# Fitting a minibinder to a phosphoesterase surface

How can a small helical protein hold a surface that mixes greasy side chains, acidic groups and exposed backbone? Nonpolar patches need covering, while polar atoms that lose their water need new partners. This is the problem posed by the target, a phosphoesterase from the PVC group of bacteria.

Target sequence: MRIGVVSDSHGKRGALKNALALLVSKHIDAVLHCGDLCCTSCLRLLDKLDVPAWLVAGNMDSHLDGLDHAVERSAVTFSYSSVEIPLENGAYLVATHGHDEALLASLIGGEHFPYICHGHTHRARDERVGSTRIVCPGALCGPRHPSFPTVALLDTSEDRVTFFNILHPDRLVTV

Starting 63-residue minibinder: MTFEELLEEALARAKKFGFSKKHRKLRKELLKESGKGLSEREVRRLIFRVFKKVYNIAFAERQ

All structures and binding outcomes here are computed predictions, not measurements. Each trial modifies the running best, initially the starting design, and only improvements are carried forward. Substituted residues always belong to the binder, and the partners they touch belong to the target.

## Helix 3 and its aromatic neighbour

Binder F17, in helix 1, rests against target M1, A30, P52, W54, I85 and P86. Y55, in helix 3, lies against W54, T77, E84 and P86, hydrogen bonding to W54 and the E84 backbone. How would binding shift with F17H/Y55K?

It would probably weaken sharply, and the model finds no reliable placement. Both replacements are more polar, which may suit this largely nonpolar patch poorly, but their effects cannot be separated.

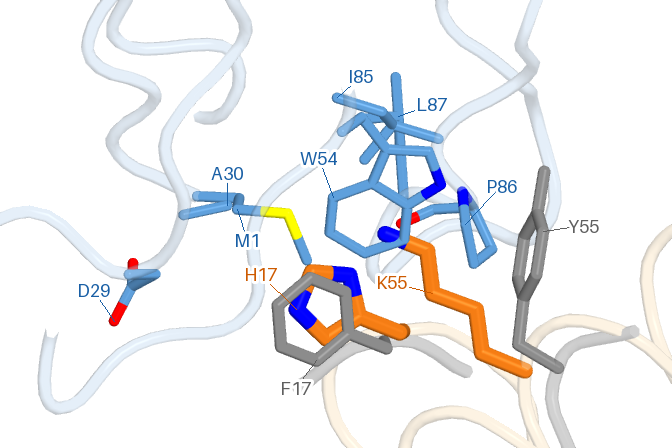
F17H/Y55K laid onto the earlier pose near target A30, W54 and P86, with old side chains gray, new ones orange and target residues blue. Each close-up shows one of several predicted models, with close polar atoms joined by dashes; the description keeps to bonds found in a majority of the models.

R49 hydrogen bonds to the target's R73 backbone and touches A75, while F59 leans on E84. Is R49K/F59N likely to hurt the interaction?

No, it is predicted to help, and this becomes the running best. K49 keeps the old contacts and adds S74, while N59 only grazes E84. Lysine may fit the loop better, or the acid may prefer less cover from a greasy ring; neither substitution is tested alone.

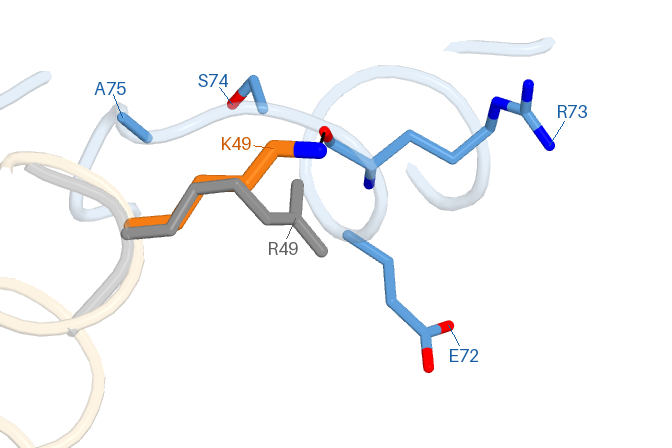
R49K beside target R73, S74 and A75.

F48 sits against the target's D50, V51 and P52 loop. How does F48N fare against the running best?

It fares better in the model and is carried forward. N48 trades the ring's packing for a hydrogen bond to the L49 backbone, suggesting that this loop edge favors a polar partner over bulk.

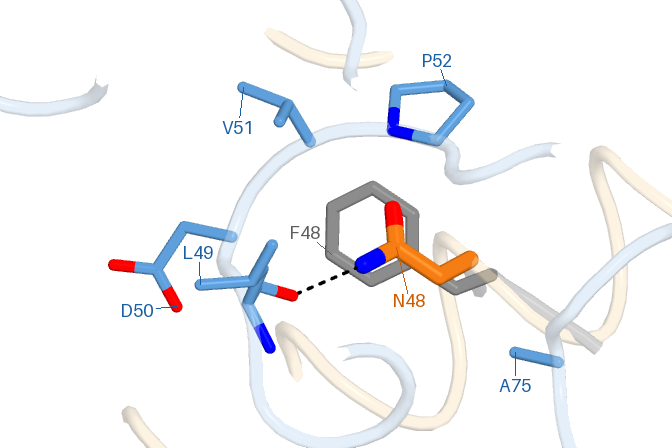
F48N beside target L49, D50, V51 and P52.

Binder R41, also in helix 3, lies near the like-charged target R44, and N48 now bonds to L49. Is R41M/N48G an upgrade or a downgrade?

A large predicted downgrade. The pose shifts, M41 finds no lasting partner, and G48 merely brushes A75. Losing the hydrogen bond and putting flexible glycine in a helix could outweigh any relief from repulsion, though R41M may also contribute.

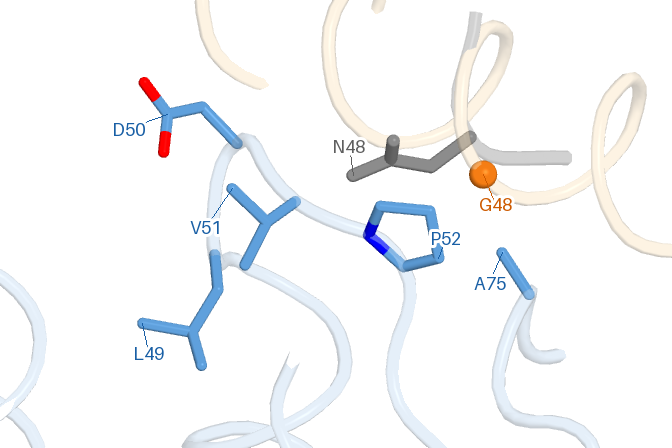
N48G near target L49, P52 and A75.

## Helix 2

E33 has no persistent contact with the target. Does the charge reversal E33R give better affinity?

No, predicted affinity is about equal. R33 finds no partner either, so its charge probably matters little to the interface.

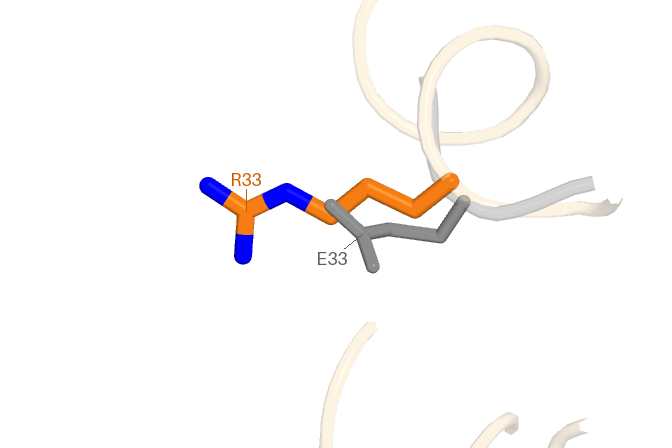
E33R, with no target residue close enough to draw.

K25 likewise makes no steady contact. Were the binder to carry K25S, how would it fare?

Likely on par with the running best. Serine also stays clear of the target, which may explain why shortening this side chain has little effect.

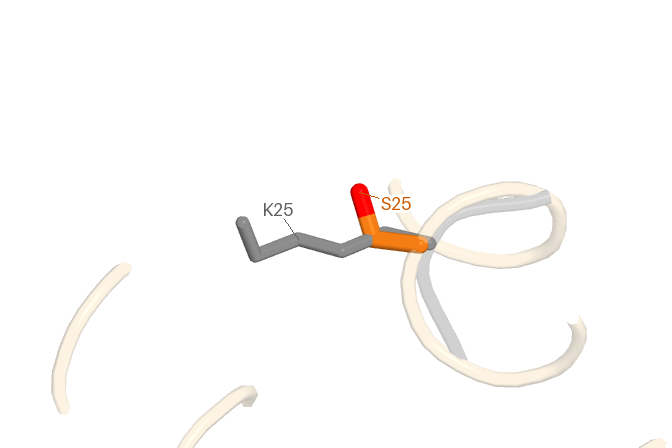
K25S, with no target residue near enough to show.

## The loops and strands of the target site

F19, in a binder loop, touches target P86. K52, in helix 3, hydrogen bonds to the backbone of V71, S74 and V76 and lies against A75 and V76. How would binding shift with F19K/K52L?

It would likely weaken greatly, with no dependable pose. Leucine's side chain cannot donate hydrogen bonds, and lysine is probably a poorer cover for proline than a ring. Either loss could matter.

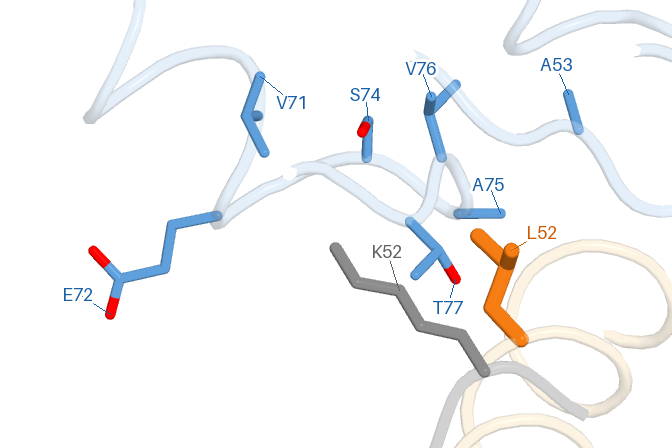
K52L laid onto the earlier pose near target V71, S74, A75 and V76.

F17 covers target M1, A30, P52, W54 and P86, while N48 bonds to the L49 backbone. Is F17Y/N48S likely to hurt?

Yes, severely: the predicted complex no longer has a trustworthy arrangement. Tyrosine may push a hydroxyl into a nonpolar pocket, and serine may be too short to reach L49, but the blame cannot be assigned.

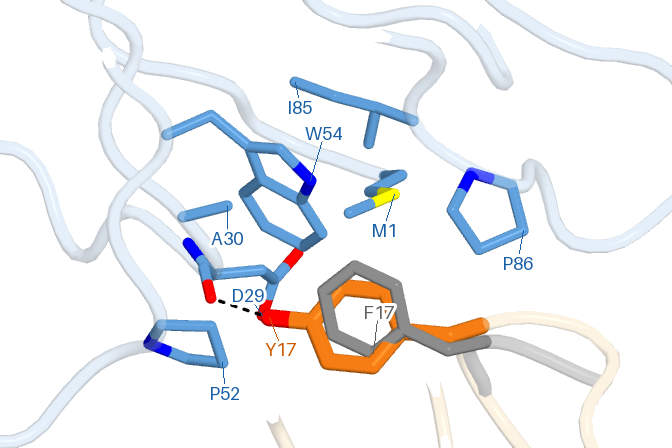
F17Y among target M1, A30, P52 and W54.

R13, in helix 1, hydrogen bonds to the target's D50 backbone and rests on P52. How does R13Y compare with the running best?

It fares far worse in the prediction. Y13 loses those contacts and touches D29 instead. Arginine's reach and hydrogen-bonding tip appear to suit this loop better than a rigid ring.

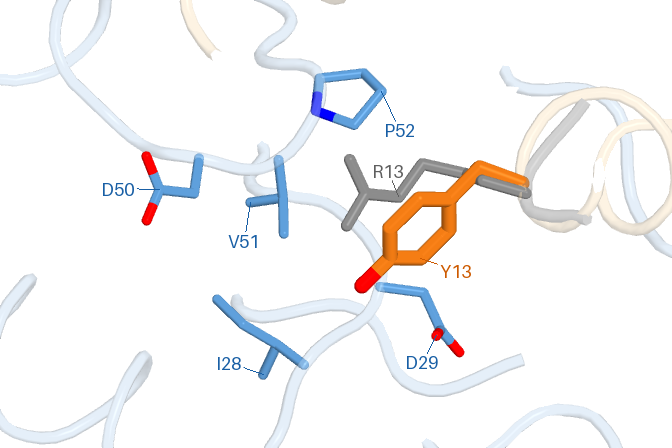
R13Y near target D29, D50 and P52.

In the running best, Y55 lies against target W54, T77 and P86 and bonds to the E84 backbone. Is Y55Q an upgrade or a downgrade?

A steep downgrade in the model. Q55 retains only the W54 contact. Glutamine can form hydrogen bonds, but it probably lacks the broad face and reach that let tyrosine span these strands.

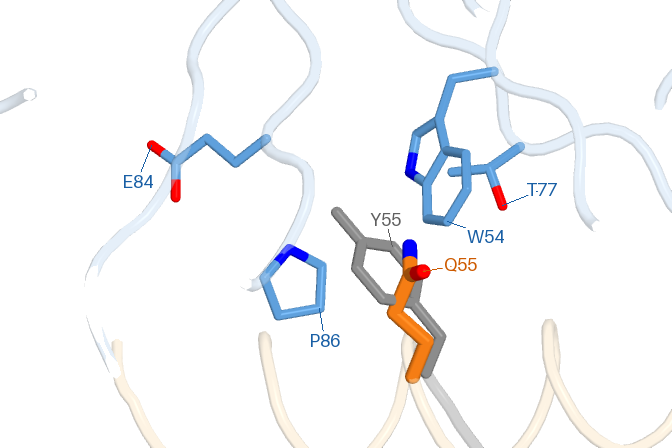
Y55Q beside target W54, T77, E84 and P86.

K16, in helix 1, forms a salt bridge with target D29 and lies against both D29 and E88. Does K16P improve affinity?

No, predicted affinity is much poorer. P16 still touches D29, and binder R13 gains packing against D50, but the salt bridge and E88 contact disappear. Proline removes the charge and may also distort the helix.

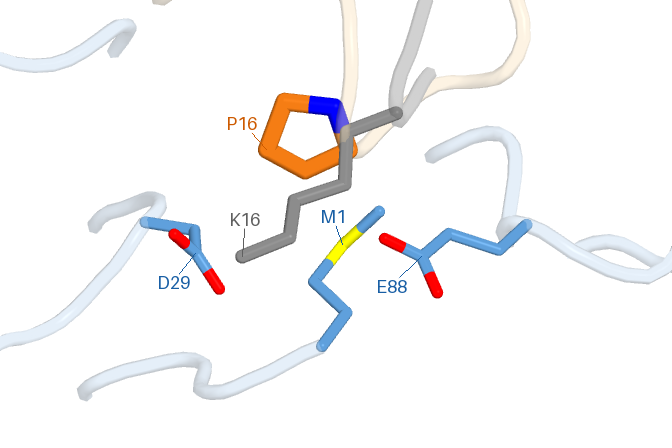
K16P near target M1, D29 and E88.

K52 supplies hydrogen bonds to the target backbone at V71, S74 and V76. Were the binder to carry K52F alone, how would it fare?

Likely far worse, with no credible pose emerging. Backbone carbonyls welcome lysine's ammonium group, and a phenyl ring offers them no donor. This reasoning also fits the earlier variant containing K52L.

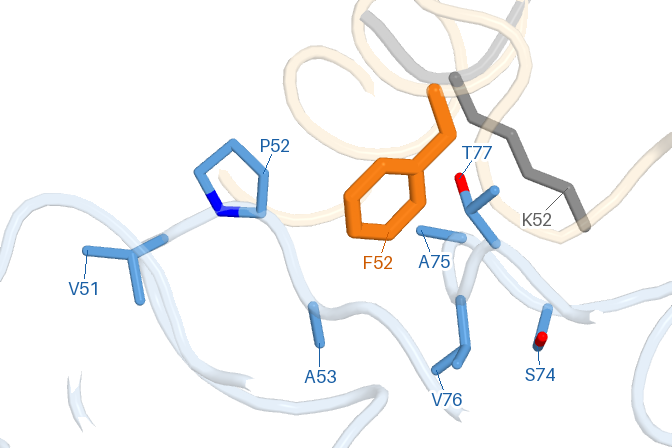
K52F laid onto the earlier pose near target S74, A75 and V76.

K16 pairs with target D29 and touches E88, while neighbouring F17 occupies the pocket around P52 and W54. How would binding shift with K16Q/F17L?

It would probably weaken considerably. Q16 makes a backbone-to-backbone hydrogen bond with E88 but no salt bridge, and L17 touches only M1. Lost charge and a poorly filled pocket are both plausible causes.

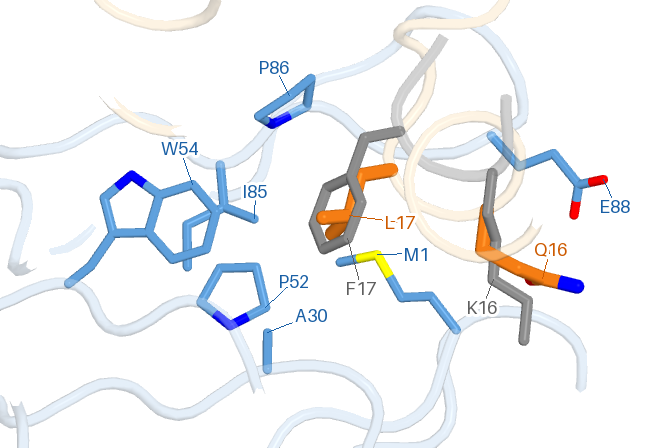
K16Q/F17L near target M1, P52, W54 and E88.

K16 bridges to target D29. Binder R45, in helix 3, bridges to target D47 but sits near the positive target R44. Is K16R/R45K likely to hurt?

No, the predicted interaction stays about the same, so the running best is unchanged. R16 keeps the D29 salt bridge without the E88 contact, and K45 only skims D47. Positive charge at 16 may matter more than which residue supplies it.

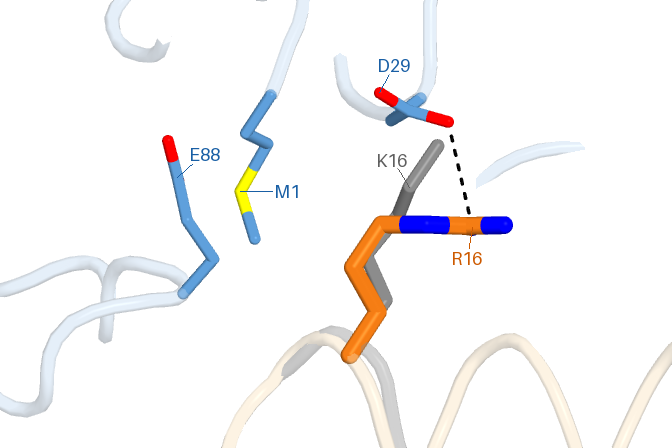
K16R near target M1, D29 and E88.

In helix 3, F51 rests on target P52 and W54. R62 forms a salt bridge with E84, and both touches and hydrogen bonds to Y92. How does F51Y/R62K fare?

Much worse, by prediction. Y51 loses W54, and K62 keeps its contacts except the Y92 hydrogen bond. Elsewhere, binder R13 loses its D50 bond and K16 its packing on E88, while new hydrogen bonds link the K16 and E88 backbones, and N48 to the V51 backbone. These scattered changes suggest a resettled interface, for which either substitution could be responsible.

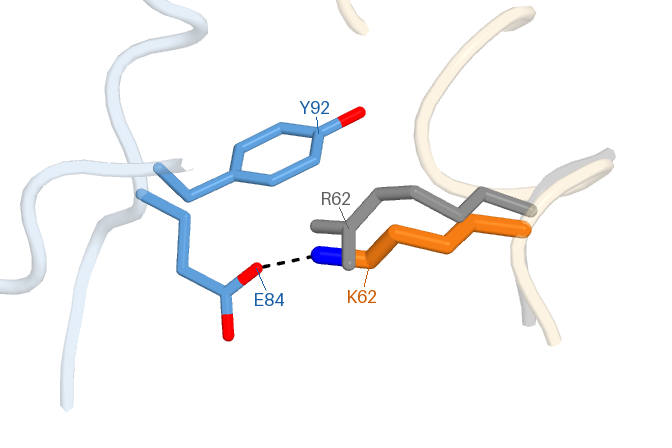
R62K beside target E84 and Y92.

## Helix 2 again

L26 has no sustained contact with the target. Is L26I an upgrade or a downgrade?

A predicted upgrade, and it is kept. I26 does not engage the target either, although binder F17 gains contact with D29. A subtle change in the binder's own packing is possible, but the contacts do not explain the gain.

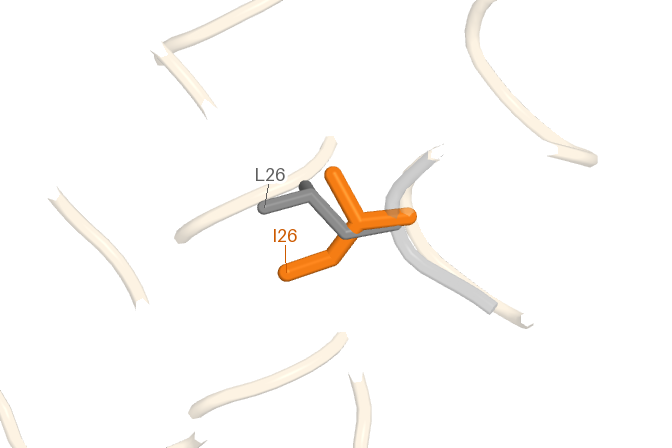
L26I, with no target residue within drawing range.

## The whole interface

The best design overall carries L26I/F48N/R49K/F59N. It is predicted to bind far better than the starting design, with a confidently modelled interface.

Final sequence: MTFEELLEEALARAKKFGFSKKHRKIRKELLKESGKGLSEREVRRLINKVFKKVYNIANAERQ

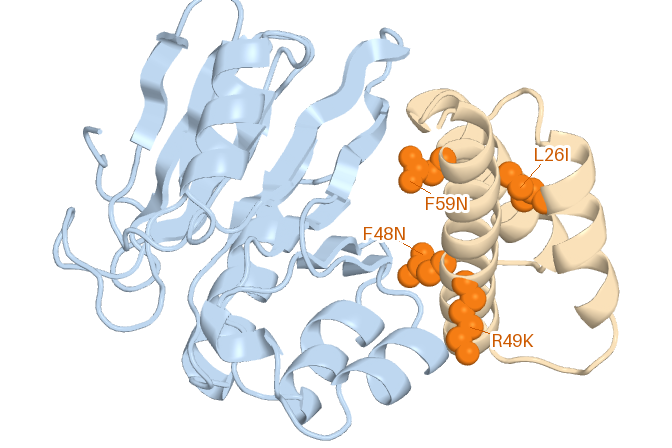
The final complex, with the target pale blue, the binder pale orange and side chains that differ from the start as orange spheres.

What does this target want? The predictions favor an aromatic core over target P52, W54 and P86, supplied by binder F17, F19, F51 and Y55. The evidence is clearest for tyrosine at 55, since the phenylalanines are changed only alongside other residues.

Around that core, they favor hydrogen-bond donors facing exposed target backbone: arginine at 13 for D50, asparagine at 48 for L49, lysine at 49 for R73, and lysine at 52 for V71, S74 and V76. Positive side chains meet the target's acids, with lysine or arginine at 16 facing D29 and arginine at 62 facing E84. Away from the target, positions 25 and 33 tolerate the changes tried, while 26 prefers isoleucine to leucine.

The predictions argue against rings in place of the donors at 13, 48 and 52, against proline at 16, and against giving up the ring at 55. More tentatively, they discourage smaller or more polar residues at 17, an added hydroxyl at 51, and side chains at 48 too short to reach the target's backbone.